# Reshaping a minibinder for EspR

Target, the bacterial nucleoid-associated protein EspR: MSKTFAARLNRLFDTVYPPGRGPHTSAEVIGALKAEGVTMSAPYLSQLRSGNRTNPSATTMTALANFFRIKPAYFTDDEYYEKLDKELTWLASMRDEGVRRIAARTVGLSQESQQDLAQKVDELRRRENLDG

Starting minibinder, 85 residues: GKKAEKILEKAKKLAKELANEAIKDKNINPSPEVLGLAFEDVIQRKYEPEINEIEDEKERKELIKQINAASEEQGKHVVEEKAKQ

Predicted starting complex, target first:
């Protein structure tokens, strides 16, 4: 079952954003589109994101895709969407700076040592209440 | 300024290193756009302290834009090189 336009759009908000900060706000997107000559109201973008508007124009889809620097086919082609969605999951996993830093520093360690290190990281995260 | 030029030079070198590793890894085959996003994420996180030391906002934004462009170019390069294999 293919995902709705709203689901696809929110996926981009959730996964494609600048390093070291959180997801883009709708205001940022609207401002950036205006700078490129595309006007979009905050209520309209909110309706797209909630699913209350389900058939945006090709111009709207292209503008949003360009903001996130992906192809508009993401919104219109189910095969391309499914391929890219898996790749966006991979991108999101790379954002765990702690895991990447530890992995790079554990090159050459045995598998047992790497598992011990991962366990110690989990203990510290629980102690600092970071896992939720 | 000279500081931004130094950071950009290091960023371009790192982008090439990341691309070379991606070319070697038979399990990596993302779209060039996703590779570019991944490369710029790694590069900007590595050089974030130096980038933030640039006080002029316009210069800092231009540097980030150039890093992103270099990352995008290297993402395309990976796909092109893998097509030759």
């Amino acid at each position: 079952m293919s995902k709705t336009f709203a689901a696809r759009l929110n996926r981009l908000f959730d996964t494609v954003y600048p390093p070291g900060r959180g997801p883009h706000t709708s205001a940022e997107v609207i401002g950036a589109l205006k700078a490129e000559g595309v006007t979009m109201s905050a209520p309209y973008l909110s309706q797209l994101r909630s699913g209350n508007r389900t058939n945006p124009s090709a111009t709207t889809m292209t503008a949003l895709a360009n903001f996130f620097r992906i192809k508009p086919a993401y919104f219109t082609d189910d095969e391309y969407y499914e391929k890219l969605d898996k790749e966006l999951t991979w991108l999101a996993s790379m954002r765990d700076e702690g895991v990447r830093r530890i992995a790079a520093r554990t090159v050459g360690l045995s598998q047992e040592s790497q598992q011990d290190l991962a366990q110690k990281v989990d203990e510290l995260r629980r102690r600092e209440n970071l896992d939720g | 300024g000279k500081k931004a030029e130094k950071i950009l030079e290091k960023a371009k070198k790192l982008a090439k290193e990341l691309a070379n590793e991606a070319i070697k890894d038979k399990n990596i085959n993302p779209s060039p756009e996703v590779l570019g996003l991944a490369f710029e994420d790694v590069i900007q996180r590595k050089y974030e302290p130096e980038i933030n030391e640039i006080e002029d906002e316009k210069e800092r934004k231009e540097l980030i834009k150039q890093i992103n462009a270099a990352s995008e170019e290297q993402g395309k390069h990976v796909v092109e090189e893998k097509a030759k294999q």

The site spans target loop residues V16 to G20 and R69 to K71, plus helical residues including Y80, L84, E87, W90, L91, M94 and R95. All structures and binding changes here are computed by a prediction model, and none is measured.

Each design is compared with the reference, the best so far, and replaces it only by doing better. Replacements are always in the binder. The starting reference has no reliable placement on EspR, so its contacts are unknown.

## A4->F and E33->P

Q: A4 lies in helix 1 and E33 in helix 2. Going by the prediction, would I regret ordering these replacements?

A: Probably; predicted binding gets worse. The design still finds no definite position, so no contacts explain the loss.

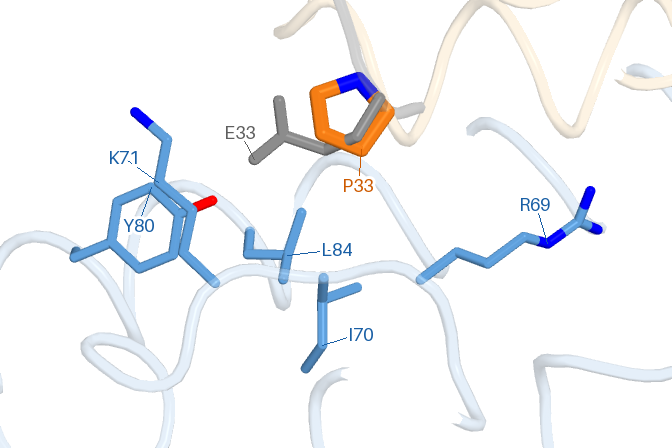
E33->P near target I70, Y80 and L84, with the old side chain gray, the new one orange and target residues blue. Dashes in these pictures mark polar contacts in a single prediction; the text goes by what most predictions agree on, which may be fewer bonds.

## E33->K and R45->H

Q: Would reversing one charge and largely removing another, both in helix 2, leave predicted binding unaffected?

A: No, it drops. The binder remains unplaced, and the cause is unclear.

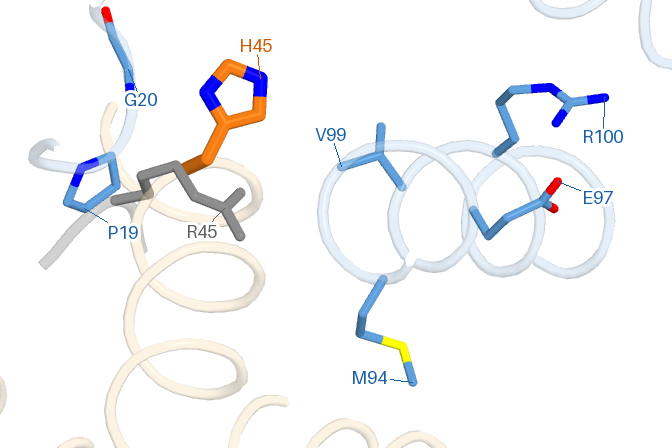
R45->H near target P19, M94 and R100.

## V34->Y and R45->W

Q: True or false: these two aromatic replacements in helix 2 boost predicted affinity.

A: False; it goes down. Large rings offer surface to bury, but these yield no dependable interface.

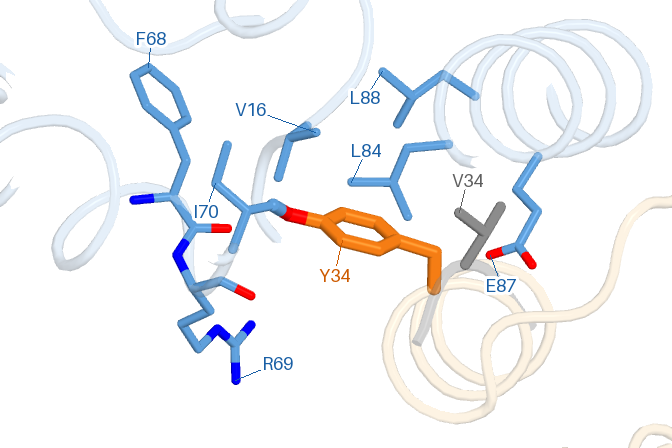
V34->Y near target L84, E87 and L88.

## E33->P and D41->M

Q: Two acids in helix 2 become nonpolar. Would the model make me regret this order?

A: Probably; modelled binding weakens, and the placement stays uncertain.

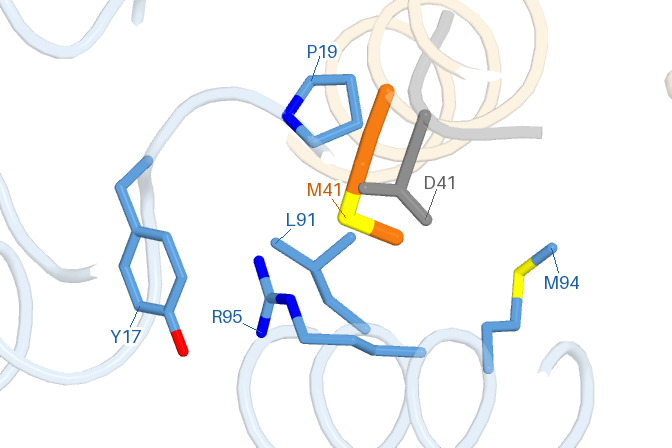
D41->M near target L91, M94 and R95.

## E33->Q and R45->K

Q: Is it true that these conservative helix 2 replacements leave computed binding unchanged?

A: No, it falls. Again there is no trustworthy complex to interpret.

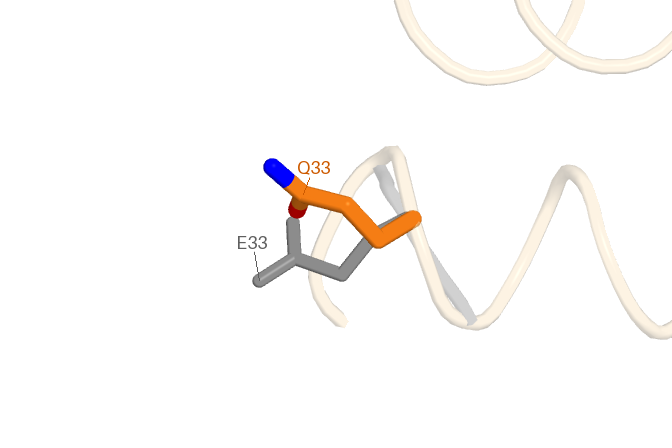
E33->Q, with the old binder overlaid on the new pose and no target residue near enough to draw.

## L35->I and V42->L

Q: True or false: exchanging these aliphatic side chains in helix 2 raises expected affinity.

A: False; it declines, and the binder still does not settle on EspR.

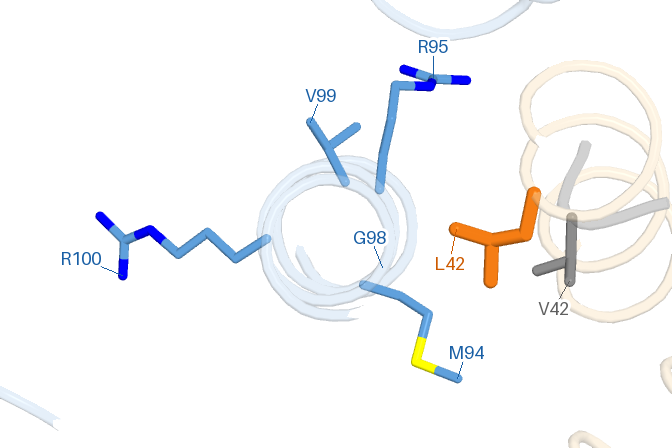
V42->L near target M94, R95 and V99.

## V34->L and D41->G

Q: Helix 2 gains a larger hydrophobe and loses an acid. Is that a purchase to regret?

A: Probably; predicted binding is poorer. Glycine can loosen a helix, but without a clear pose that is only a guess.

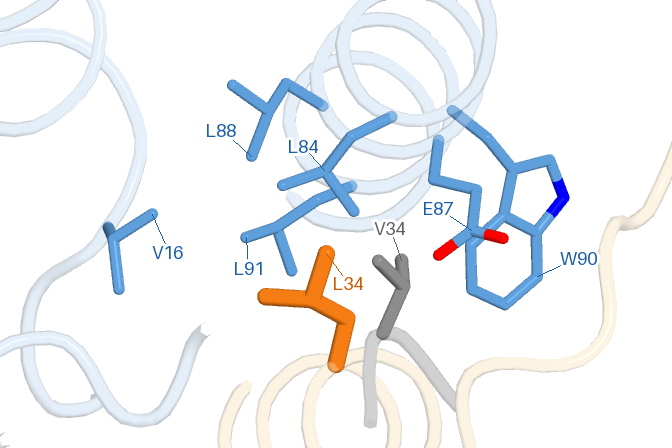
V34->L near target L84, W90 and L91.

## A38->Y and E48->M

Q: In helix 2, a methyl group becomes a ring and an acid becomes a hydrophobe. Is modelled binding unaffected?

A: No, it rises sharply, and this design becomes the reference. The binder now docks, with Y38 against target W90, L91 and M94, while M48 makes no consistent contact. The ring plausibly covers a hydrophobic patch that alanine cannot fill, though neither replacement is tested alone.

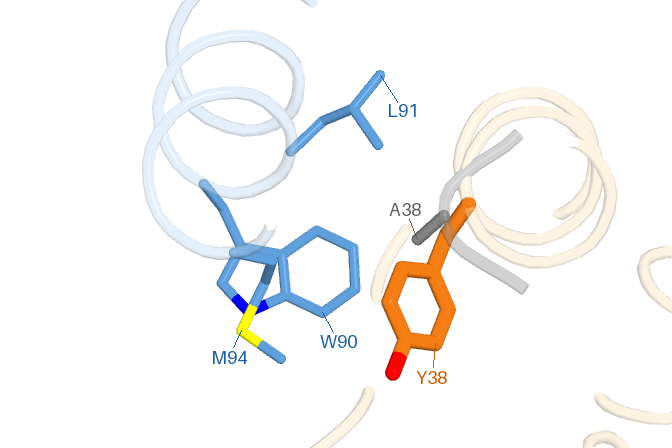
A38->Y beside target W90, L91 and M94.

## P30->L and R45->E

Q: Binder loop residue P30 rests on target E87 and W90. In helix 2, R45 touches target P19 and sits near the like charge of target R95. True or false: these replacements boost predicted affinity.

A: True, greatly, and both carry into the new reference. L30 keeps the same partners. E45 still touches P19 and forms a salt bridge with target R100, while binder E33 gains contact with target Y80. Trading repulsion for attraction probably helps in this docked arrangement, although leucine may contribute too.

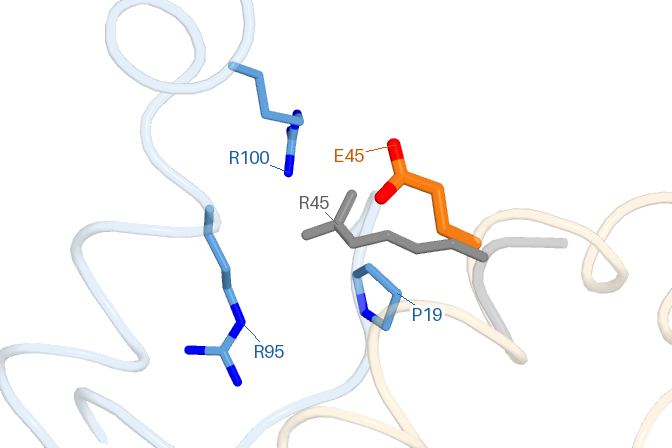
R45->E beside target P19, R95 and R100.

## E33->W and E40->Q

Q: Binder E33 lies against target I70, K71, Y80 and L84 and hydrogen-bonds to Y80. Binder E40, also in helix 2, forms a salt bridge with target R69. Would I regret replacing them?

A: Probably; predicted binding gets much worse, and the defined pose disappears. Tryptophan may be unable to reproduce glutamate's fit and hydrogen bond, but the loss of E40's charge clouds the comparison.

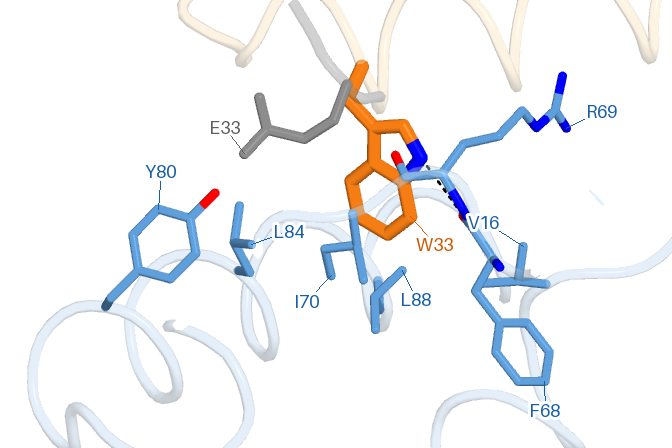
E33->W near target I70, Y80 and L84.

## L37->K and N68->W

Q: Binder L37, in helix 2, nestles against target V16, R69 and L91. Binder N68, in helix 3, touches R69. Would these replacements leave computed binding unaffected?

A: No, it drops steeply. Both new residues keep those neighbors, but the binder shifts. A likely cost is lysine's charge beside two hydrophobes and an arginine; tryptophan's bulk could also matter.

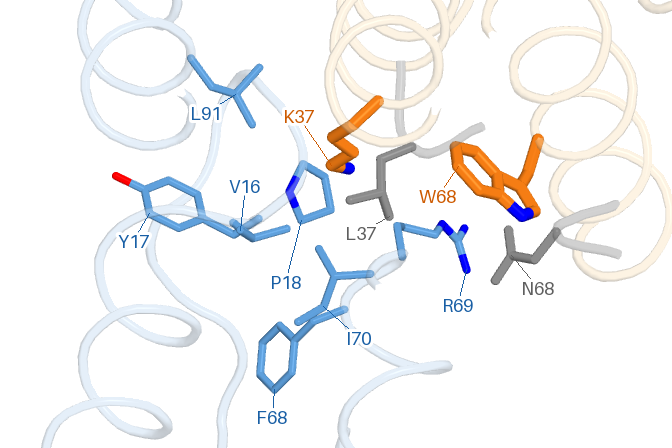
L37->K and N68->W near target V16, R69 and L91.

## E40->S and N68->H

Q: Binder E40 pairs with the charge of target R69, which binder N68 also touches. True or false: these replacements increase expected affinity.

A: True, it goes up, and this design becomes the reference. S40 only grazes R69, while H68 leans on it and adds a hydrogen bond. Binder M48 now reaches target P19, and binder V34 loses target W90. Histidine may make up for the missing salt bridge, which is dispensable in this combination.

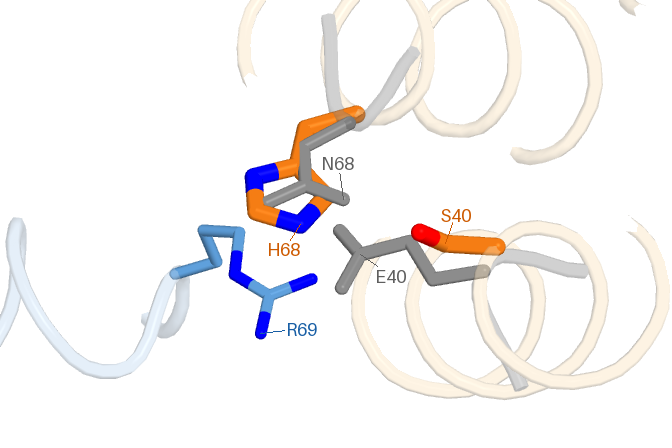
N68->H and E40->S beside target R69.

## E33->A and E45->P

Q: Binder E33 still contacts target I70, K71, Y80 and L84, while binder E45 now touches only target P19. Are these replacements ones to regret?

A: Probably; modelled binding is far weaker, with no reliable placement. Alanine cannot hydrogen-bond to Y80 through its side chain, and proline may disrupt helix 2. Either could be responsible.

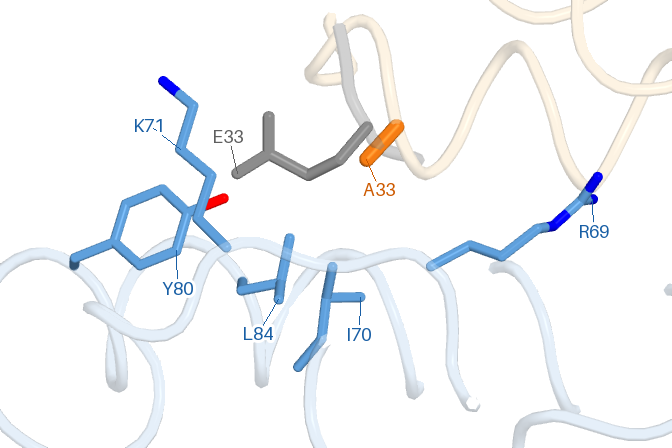
E33->A near target K71, Y80 and L84.

## Y38->R and D41->F

Q: In helix 2, Y38 covers target W90, L91 and M94, and D41 forms a salt bridge with target R95. Is predicted binding indifferent to replacing them?

A: No, it falls heavily, and the docking becomes uncertain. The pair puts a charge at a hydrophobic patch and removes R95's partner. Both probably hurt, in unknown shares.

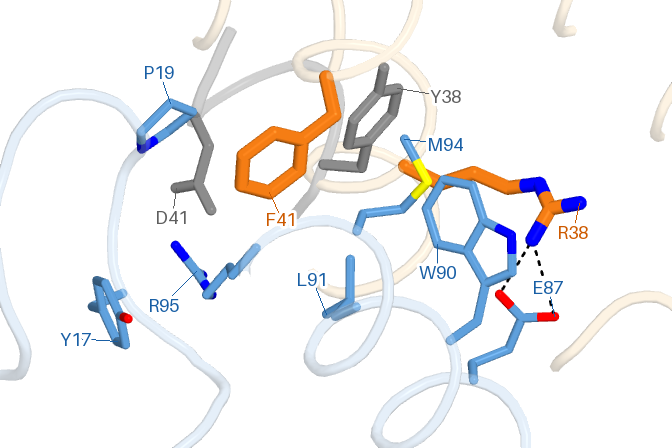
Y38->R and D41->F near target W90, L91, M94 and R95.

## L30->H and E33->D

Q: Binder L30 rests on target E87 and W90, and binder E33 spans target I70, K71, Y80 and L84. True or false: these replacements raise computed affinity.

A: False; it goes far down. H30 keeps both neighbors. D33 touches I70 and hydrogen-bonds to Y80 and the K71 backbone, but no longer packs against K71, Y80 or L84. Binder V34 regains target W90, while binder M48 loses target P19. Glutamate's length may matter as well as its charge, although the more polar H30 could share the blame.

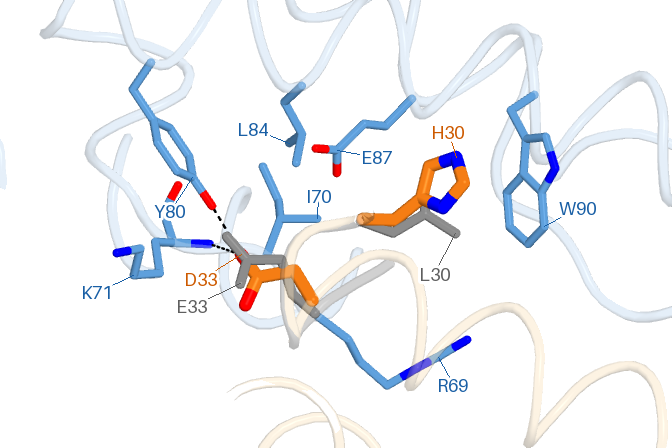
E33->D and L30->H near target I70, K71, Y80 and W90, with the old binder overlaid on the new pose.

## E33->L and Q44->N

Q: Binder E33 hydrogen-bonds to target Y80, and binder Q44, further along helix 2, touches target P19. Would I regret ordering this pair?

A: Probably; predicted binding gets much worse. N44 keeps P19, but L33 merely brushes target V16, F68, R69 and I70. The binder shifts, and its V34, L37 and Y38 lose target L84, R69 and L91, respectively. New contacts, including a salt bridge from binder E72 to R69, do not compensate. E33's hydrogen bond may help hold the helix in register.

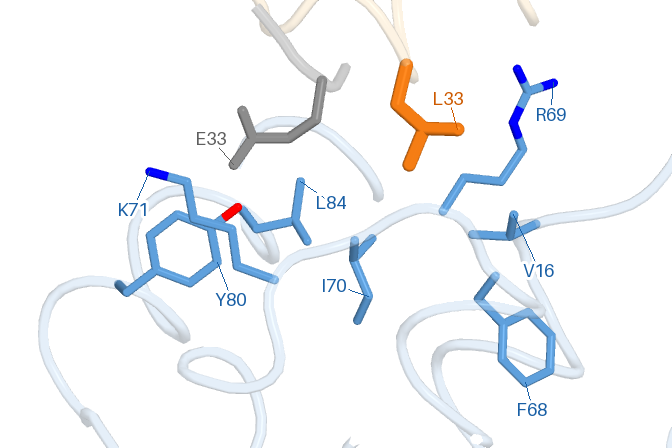
E33->L near target F68, I70 and Y80.

## N29->H and L37->Q

Q: Binder loop residue N29 skims target E87, while binder L37 sits against target V16, R69 and L91. Would these replacements leave expected binding unaffected?

A: No, it drops sharply, and no clear pose remains. As with lysine, a polar group at 37 probably suits these neighbors poorly, though H29's effect is not isolated.

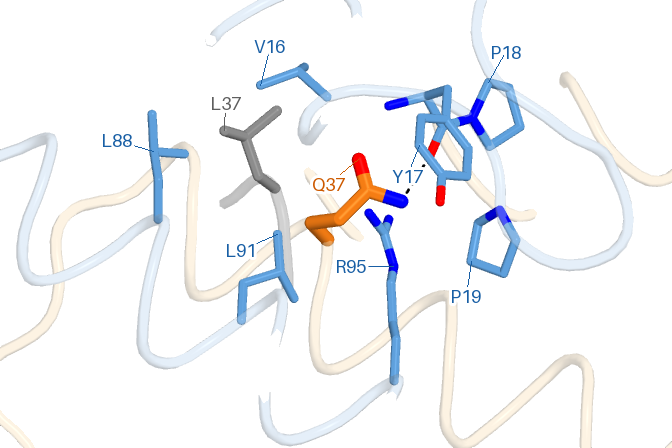
L37->Q near target V16, L88 and L91.

## What EspR wants from a binder

The best design carries P30->L, A38->Y, E40->S, R45->E, E48->M and N68->H. It has a confidently modelled interface and far better predicted binding than the start.

Its sequence: GKKAEKILEKAKKLAKELANEAIKDKNINLSPEVLGLYFSDVIQEKYMPEINEIEDEKERKELIKQIHAASEEQGKHVVEEKAKQ

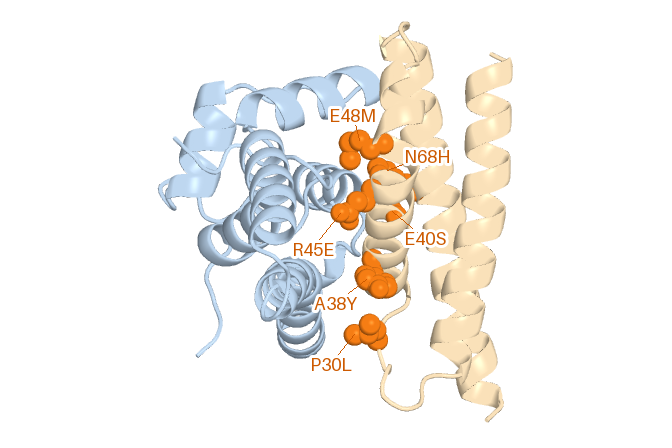
The final complex, with EspR pale blue, the binder pale orange and replaced side chains as orange spheres.

The predictions favor an interface carried by binder helix 2, though paired replacements leave each position's role an inference. Its center suits hydrophobes: an aromatic at 38 against target W90, L91 and M94, leucine at 37 against V16 and L91, and valine at 34 against L84 and E87. Binder L30 extends the packing to target W90, and neighboring S31 hydrogen-bonds to target E87.

Around that center, the predictions favor glutamate at binder 33, reaching target Y80 and L84, and acids at 41 and 45, near target R95. Binder Q44, E45 and M48 gather on target P19. From helix 3, binder H68, accompanied by a small residue at 40, engages target R69, and binder K65 pairs with target E36.

The predictions disfavor polar or charged residues at binder 37, arginine at 38 or 45, proline within helix 2 and loss of the acid at 41. Every design that replaces E33, even with aspartate, is predicted to bind worse.